Fitting a nanobody to the helical face of a DUF86 protein

The site on this DUF86 domain-containing protein poses a problem of mixed chemistry. Its helices display leucine, isoleucine and methionine beside acidic, basic and hydroxyl-bearing side chains, so a binder has to cover greasy patches without leaving polar groups buried and unpaired. All structures and binding effects described here come from computation, and none has been measured at the bench.

Target sequence: MKPDVVFLKHILDEIDFLLMATSGKTATDILEDGILQRACARSIEIIGEATKNVSFPLRKLNPQIQWKQFAAMRDKLIHQYFGVNWLIVWDVIENHLPGLRIEIGTLVTTLETTVSHHPIIKENSTP

Starting nanobody: QVQLVESGGALVQPGGSLRLSCAASGFISSIFLVRWYRQAPGKEREWVAGMSGYRGYTSYEDSVKGRFTISRDDARNTVYLQMNSLKPEDTAVYYCNVLGDSEYWGQGTQVTVSS

In silico complex, binder last:
Amino acid sequence: MKPDVVFLKHILDEIDFLLMATSGKTATDILEDGILQRACARSIEIIGEATKNVSFPLRKLNPQIQWKQFAAMRDKLIHQYFGVNWLIVWDVIENHLPGLRIEIGTLVTTLETTVSHHPIIKENSTP
Amino acid sequence: QVQLVESGGALVQPGGSLRLSCAASGFISSIFLVRWYRQAPGKEREWVAGMSGYRGYTSYEDSVKGRFTISRDDARNTVYLQMNSLKPEDTAVYYCNVLGDSEYWGQGTQVTVSS
Repeated sequence: MKPDVVFLKHILDEIDFLLMATSGKTATDILEDGILQRACARSIEIIGEATKNVSFPLRKLNPQIQWKQFAAMRDKLIHQYFGVNWLIVWDVIENHLPGLRIEIGTLVTTLETTVSHHPIIKENSTP
Repeated sequence: QVQLVESGGALVQPGGSLRLSCAASGFISSIFLVRWYRQAPGKEREWVAGMSGYRGYTSYEDSVKGRFTISRDDARNTVYLQMNSLKPEDTAVYYCNVLGDSEYWGQGTQVTVSS
């Protein structure tokens, strides 16, 4: 079983790829570039799958993150495969992924900060 | 409130080199993407290079691959664009862009490649 931080880092990797790959591009560019389309669809699929694998306790502790919406991105893409609306894909990348990137990045930093000393647990030697 | 300030733009002969710098006037939290854009006279602004903040992956526009290198110095909170083998078609105003807690743009620095 992989720790949650592994799935969160997968999400970060795919968001960073998508935002770089679409830099300086428009919705028209994604409509006209089959390689870009496949790359974007694949990365969105990975984000959705990784989101589904984040543990329920961690998701419950972080309700500010739209876990269900991002987990559903894969299913939305699959349901529209025969008529995939690349404008919806582009809108997700441009208008939703930057916010998710910030939230997931903050969460990873929190999880990788090893310990803080908790006053109620004074006998705990892990600071 | 926070501003990006580019520097290092100059007049240089073809085949020459320049290093552009981009520094923030204050702290920007959660930086995850830094990019360089350029705008030649009469043309639309175009993306040149980018670096992701998480793993440091870099990517370049085809016409600058192998000649330009994006890098950063986290201790100085500064982003660089090393430009080698400059060509007249590289003449443009170069802009720094940072994506973090918000999106930030610099005012640009002029690079002119001419004999």

Residues are numbered sequentially along each chain, without an antibody numbering scheme. At the outset, the binder's CDR1 loop rests Phe32 on target Leu19 and Arg101, and Leu33 on target Leu19 and Met20. In CDR2, Tyr54 lies against target Lys9 and Asp13, Arg55 forms a salt bridge with that aspartate, and Ser59 meets target Met20. Binder Arg35 and Trp47 contact target Ser23. Each candidate is built on the current lead, initially this starting design, and compared with it. Every substitution is in the binder.

1. Do tyrosine in place of Gly50 and serine in place of Gly100 leave the target more firmly bound? No, predicted binding is far weaker, and both are dropped. Gly50 in CDR2 grazes target Met20, and Gly100 in CDR3 grazes target Ile102. The candidate has no reliable modelled pose, so there are no new contacts to read. Crowding by the ring is plausible, but neither substitution is isolated.

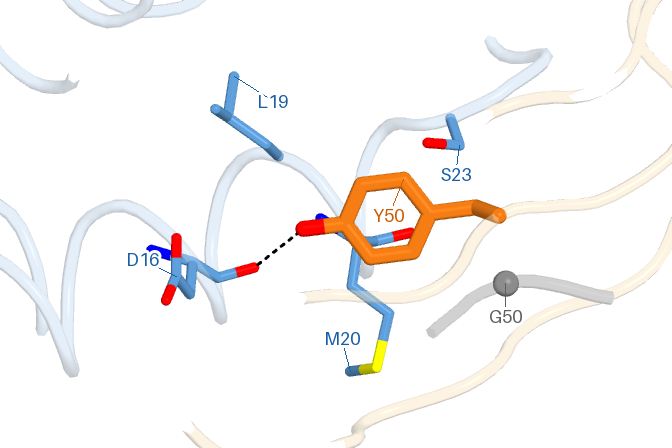
Tyrosine in place of Gly50 beside target Asp16, Leu19, Met20 and Ser23, with the old residue gray, the new one orange and the target blue. Here and below, any dashes link polar atoms that lie close in one sampled model; the description keeps to bonds found in a majority of the models.

2. Does histidine in place of Ile31, in CDR1, help, hurt or make no difference? It helps predicted binding, and this candidate becomes the current lead. Isoleucine has no steady contact, whereas histidine packs against target Leu12, Gly105, Val108 and Thr109. It also hydrogen-bonds to Thr109 and the Gly105 backbone, and its own backbone bonds to target Arg101. A flat ring with polar nitrogens probably suits this partly greasy, partly polar spot. The pose shifts too: binder Phe32 loses its packing, Leu33 trades target Leu19 for Asp16, and Leu99 settles against target Arg101 and Ile102.

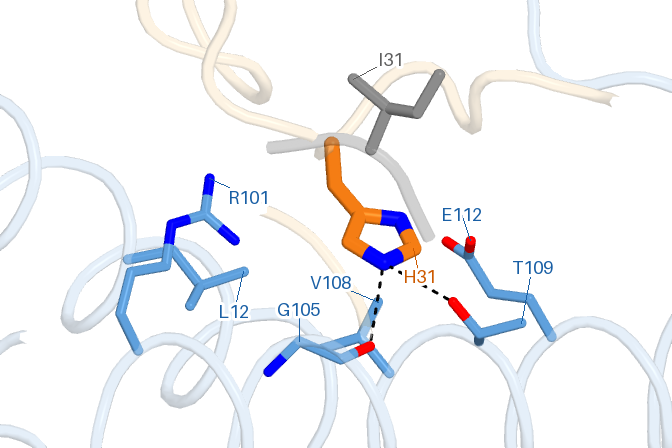
Histidine in place of Ile31 among target Leu12, Arg101, Gly105, Val108 and Thr109, with the old binder laid onto the new pose.

3. What is the impact of valine in place of Ser30 with lysine in place of Asp101? Predicted binding strength falls sharply, and the lead stands. Position 30 in CDR1 makes no steady contact either way. In CDR3, Asp101 only brushes target Ile102 and Thr106, while lysine packs against Thr106 and Thr109. Binder His31 loses its hydrogen bonds to Gly105 and Thr109 and its contact with Leu12. The long lysine may intrude on the histidine's site, though valine could share the blame.

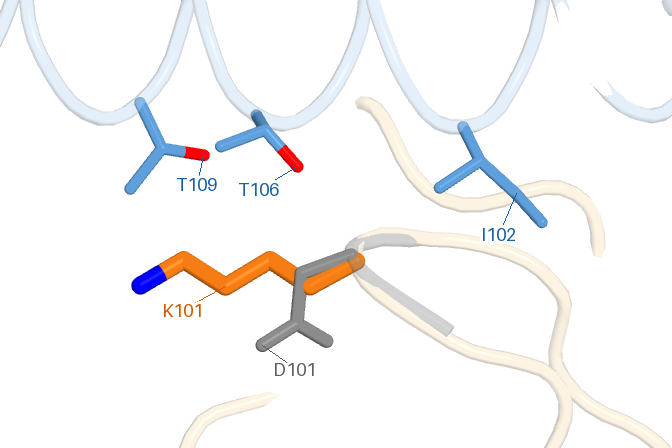
Lysine in place of Asp101, with target Ile102, Thr106 and Thr109.

4. Does asparagine in place of Phe32 make the association less stable? No, computed stability is about the same, and the lead is unchanged. In this pose the ring only skims target Arg101 and Thr109, and asparagine still skims Arg101, so there seems little to lose.

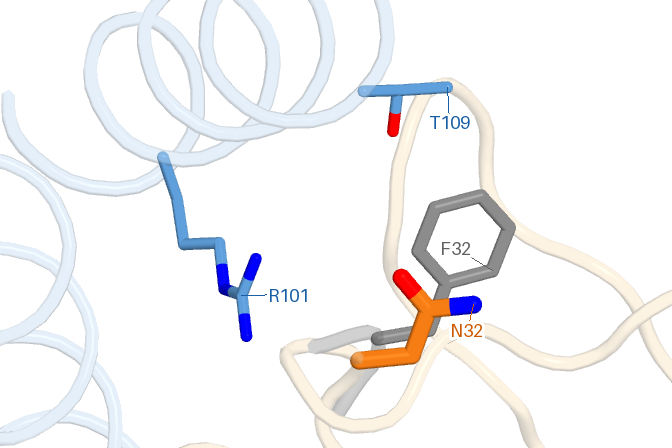
Asparagine in place of Phe32, with target Arg101 and Thr109.

5. Where does aspartate in place of Ser102, in CDR3, stand against the current lead? It is predicted to be level and is not kept. Both residues just reach target Ile102, so the added charge probably stays in water. Binder His31 loses its packing on Thr109 at no evident cost.

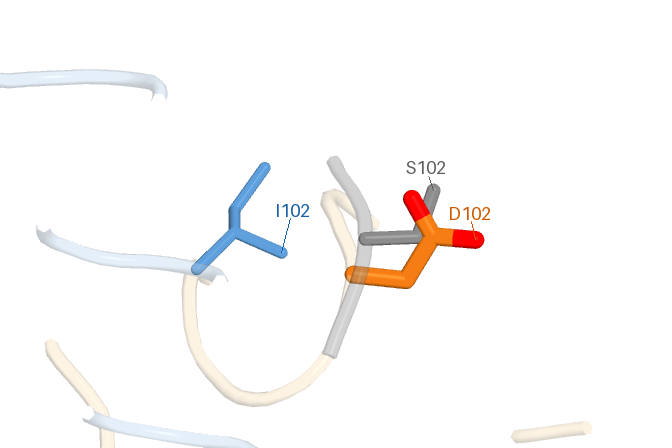
Aspartate in place of Ser102, with target Ile102.

6. Is the target held more firmly with tyrosine in place of Phe32? No, about as firmly in the prediction, so phenylalanine stays. Both rings have only glancing contact with target Arg101 and Thr109, and the hydroxyl gains no bond to the target.

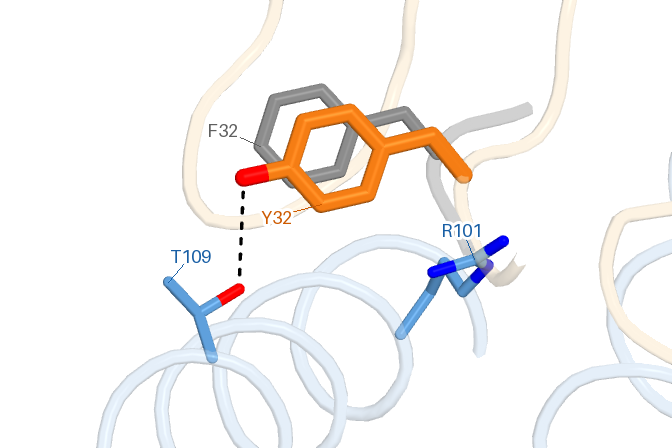
Tyrosine in place of Phe32, with target Arg101 and Thr109.

7. How does proline in place of Ser59 rate? It is computed to be neutral, and serine remains. Either residue packs against target Met20, suggesting that this contact needs no hydroxyl and tolerates a stiffer backbone.

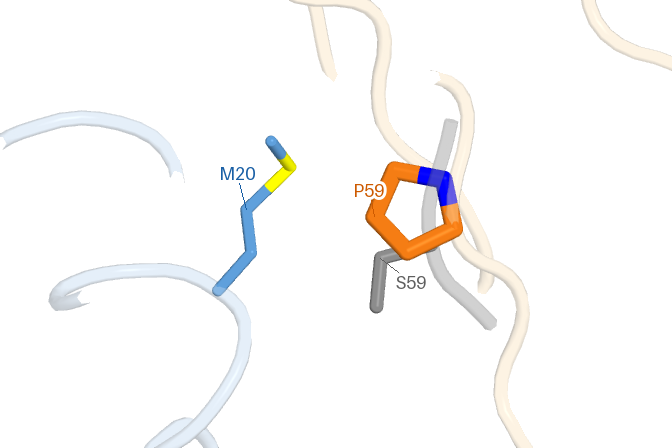
Proline in place of Ser59, with target Met20.

8. What do histidine in place of Arg55 and phenylalanine in place of Asp101 do to binding strength? It is predicted to decrease, and both are discarded. Histidine still packs against and hydrogen-bonds to target Asp13, but lacks arginine's salt bridge and its bond to target His10. Phenylalanine, like lysine earlier, reaches target Thr106 and Thr109. The pose shifts, and binder His31 loses its Gly105 bond and its packing on Leu12 and Thr109. Either substitution could be responsible.

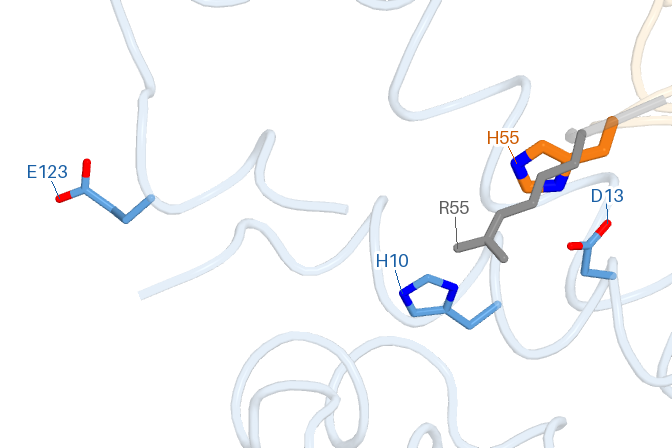
Histidine in place of Arg55, with target His10, Asp13 and Glu123.

9. Does leucine in place of Ser29, in CDR1, destabilize the complex? No, modelled stability hardly changes, and the lead holds. Serine grazes target Thr109, while leucine finds no steady partner. Binder His31 gives up contacts with Leu12, Gly105 and Val108, perhaps offset by binder Leu33 reaching target Leu19 and binder Leu99 reaching target Pro98.

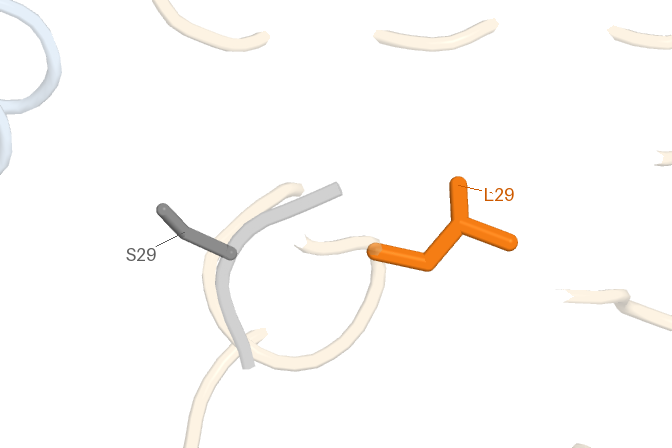
Leucine in place of Ser29, with the old binder laid onto the new pose and no target residue near enough to draw.

10. Where does a candidate with glutamine in place of Gly50 and tyrosine in place of Leu99 stand? It is predicted to fall far behind and is set aside. Gly50 lies at the edge of target Met20, and Leu99 in CDR3 packs against target Arg101 and Ile102, but no dependable pose emerges with the replacements. Both candidates that enlarge Gly50 lose their pose, hinting at tight space, although each carries a second substitution.

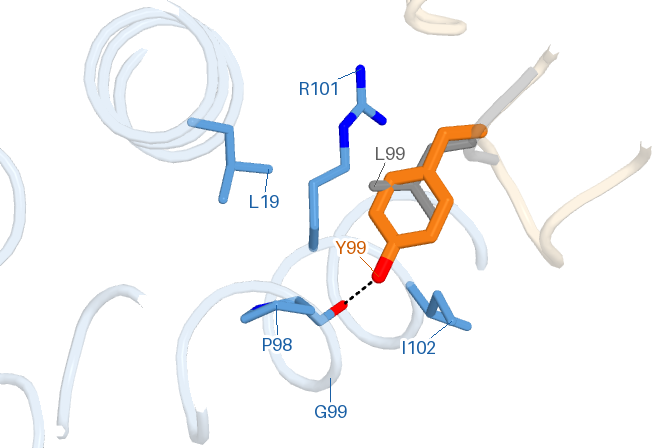
Tyrosine in place of Leu99, with target Leu19, Pro98, Arg101 and Ile102.

11. Does glutamate in place of Tyr54 tighten the hold on the target? No, the predicted hold is much the same, and tyrosine is retained. Glutamate packs against target Lys9 and Asp13 just as the ring does. Attraction to the lysine may be balanced by repulsion from the aspartate.

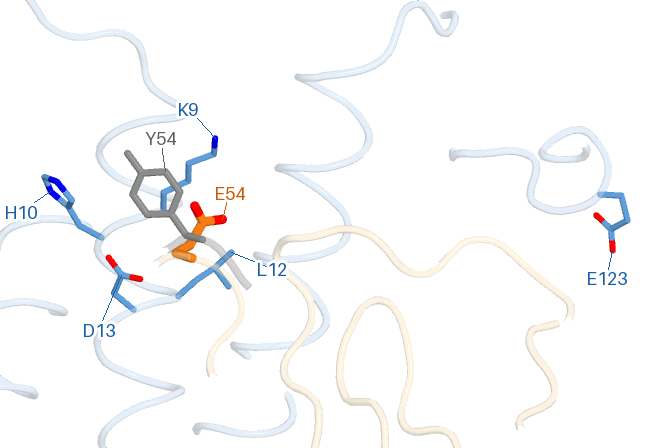
Glutamate in place of Tyr54, with target Lys9, His10, Leu12 and Asp13.

12. Is lysine in place of Gly100 helpful, harmful or neutral? It harms predicted binding and is not adopted. Glycine skims target Arg101 and Ile102, and lysine only Ile102. Binder His31 loses Leu12 and its hydrogen bonds to Gly105 and Thr109. A long cation may sit poorly near the target's arginine, but the contacts do not establish why.

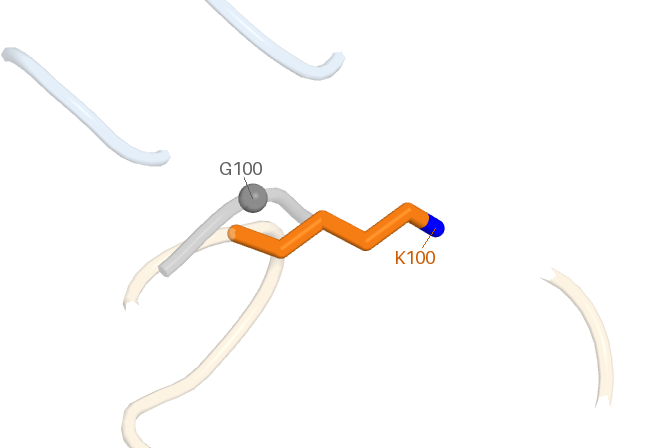
Lysine in place of Gly100, with no target residue near enough to draw.

13. What is the effect of valine in place of both Ser59 and Gly100? Predicted binding strength is essentially unaffected, so neither is kept. Val59 adds target Phe17 to its Met20 contact, and Val100 lightly touches target Arg101, Ile102, Gly105 and Thr109. Binder Ser52 reaches target Asp13 and Arg55 gains a salt bridge with target Glu14, while His31 sheds some contacts. Gains and losses may cancel, and position 100 apparently need not be glycine.

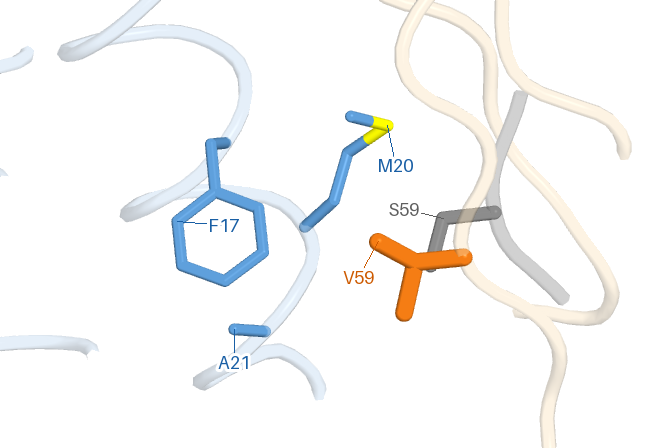
Valine in place of Ser59, with target Phe17, Met20 and Ala21.

14. Do threonine in place of Ser30 and glutamate in place of Tyr54 weaken the association? No, it is computed to be about as stable, and the lead stays. Position 30 still has no steady partner. Glutamate keeps the packing on target Lys9 and Asp13 and this time forms a salt bridge with Lys9, but an exposed ion pair often gains little over solvation by water.

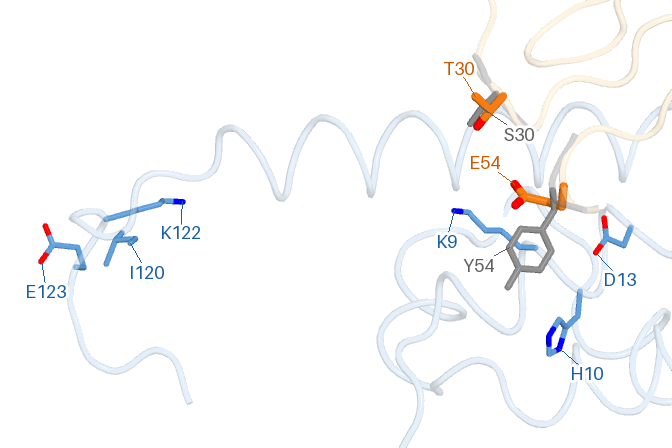
Glutamate in place of Tyr54 and threonine in place of Ser30, with target Lys9, His10 and Asp13.

15. How does isoleucine in place of Leu33 compare with the current lead? It falls behind in predicted binding, so leucine stays. Isoleucine keeps target Asp16 and Met20 and adds Arg101, while binder His31 loses its packing on Thr109. That loss is harmless in candidate 5, so the contacts explain little. Branching next to the backbone may simply fit less well.

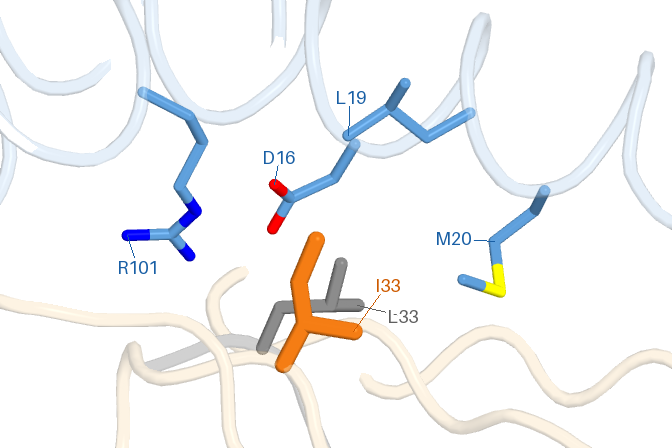
Isoleucine in place of Leu33, with target Asp16, Leu19, Met20 and Arg101.

16. Do isoleucine in place of Tyr54 and threonine in place of Asp101 bind the target more firmly? Yes, predicted binding is firmer, and this candidate becomes the current lead. Ile54 keeps target Lys9 and Asp13 and adds Leu12, a natural partner for an aliphatic side chain. Thr101 turns aspartate's faint contact into packing against target Thr106 without reaching Thr109, so binder His31 is undisturbed. Both look useful, but the credit cannot be divided.

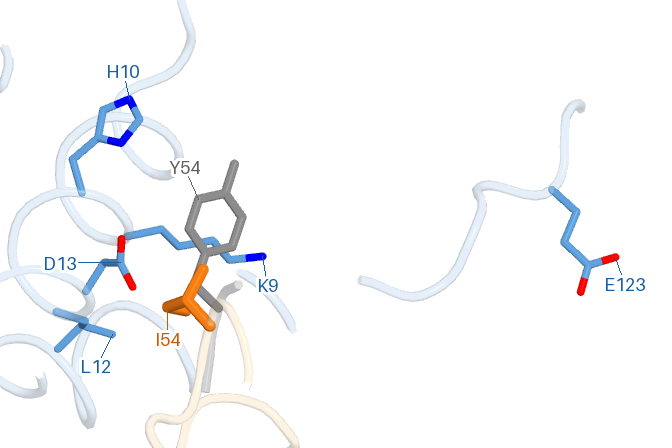
Isoleucine in place of Tyr54, with target Lys9, His10, Leu12 and Asp13.

17. How would you rate serine in place of Arg55? It is neutral in the prediction, and arginine stays. The salt bridge and packing with target Asp13 give way to side-chain and backbone hydrogen bonds, and binder Trp47 gains target Met20. The positive charge therefore seems dispensable, which casts suspicion on phenylalanine in candidate 8 without clearing histidine.

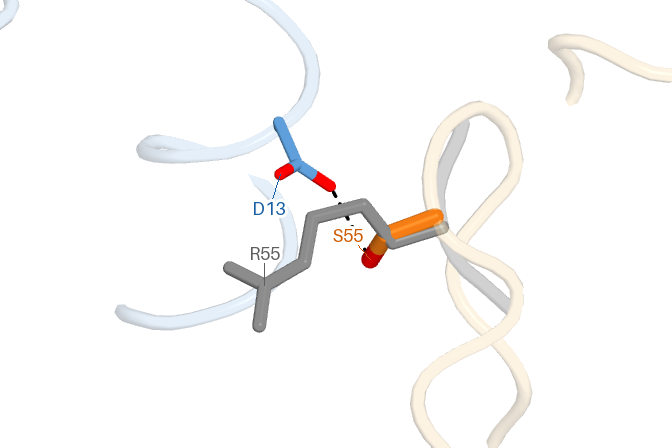
Serine in place of Arg55, with target Asp13.

The best design overall is candidate 16, carrying His31, Ile54 and Thr101. It has a confidently modelled interface and is predicted to bind far better than the starting nanobody.

Final sequence: QVQLVESGGALVQPGGSLRLSCAASGFISSHFLVRWYRQAPGKEREWVAGMSGIRGYTSYEDSVKGRFTISRDDARNTVYLQMNSLKPEDTAVYYCNVLGTSEYWGQGTQVTVSS

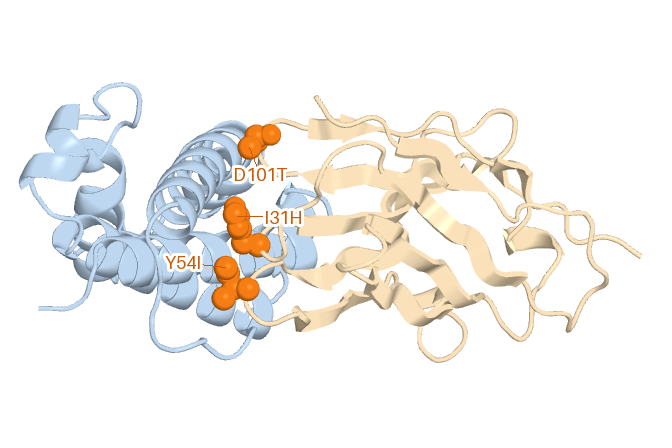
The final complex, with the target pale blue, the binder pale orange and the side chains that differ from the start shown as orange spheres.

For this target, the predictions favor histidine at binder position 31, packing against target Leu12, Gly105 and Val108 and hydrogen-bonding to Thr109. They prefer leucine to isoleucine at 33, over target Asp16, Leu19 and Met20. As a pair, they favor aliphatic Ile54 near target Leu12 and small, uncharged Thr101 against target Thr106. Binder Leu99 covers target Arg101 and Ile102, while position 55 is served by either arginine or serine as a polar partner for target Asp13. Binder positions 29, 32, 59 and 102 tolerate the replacements tried. The predictions argue against lysine at 100 and, less certainly because the substitutions come in pairs, against enlarging Gly50 or Leu99 or putting a long or bulky side chain at 101.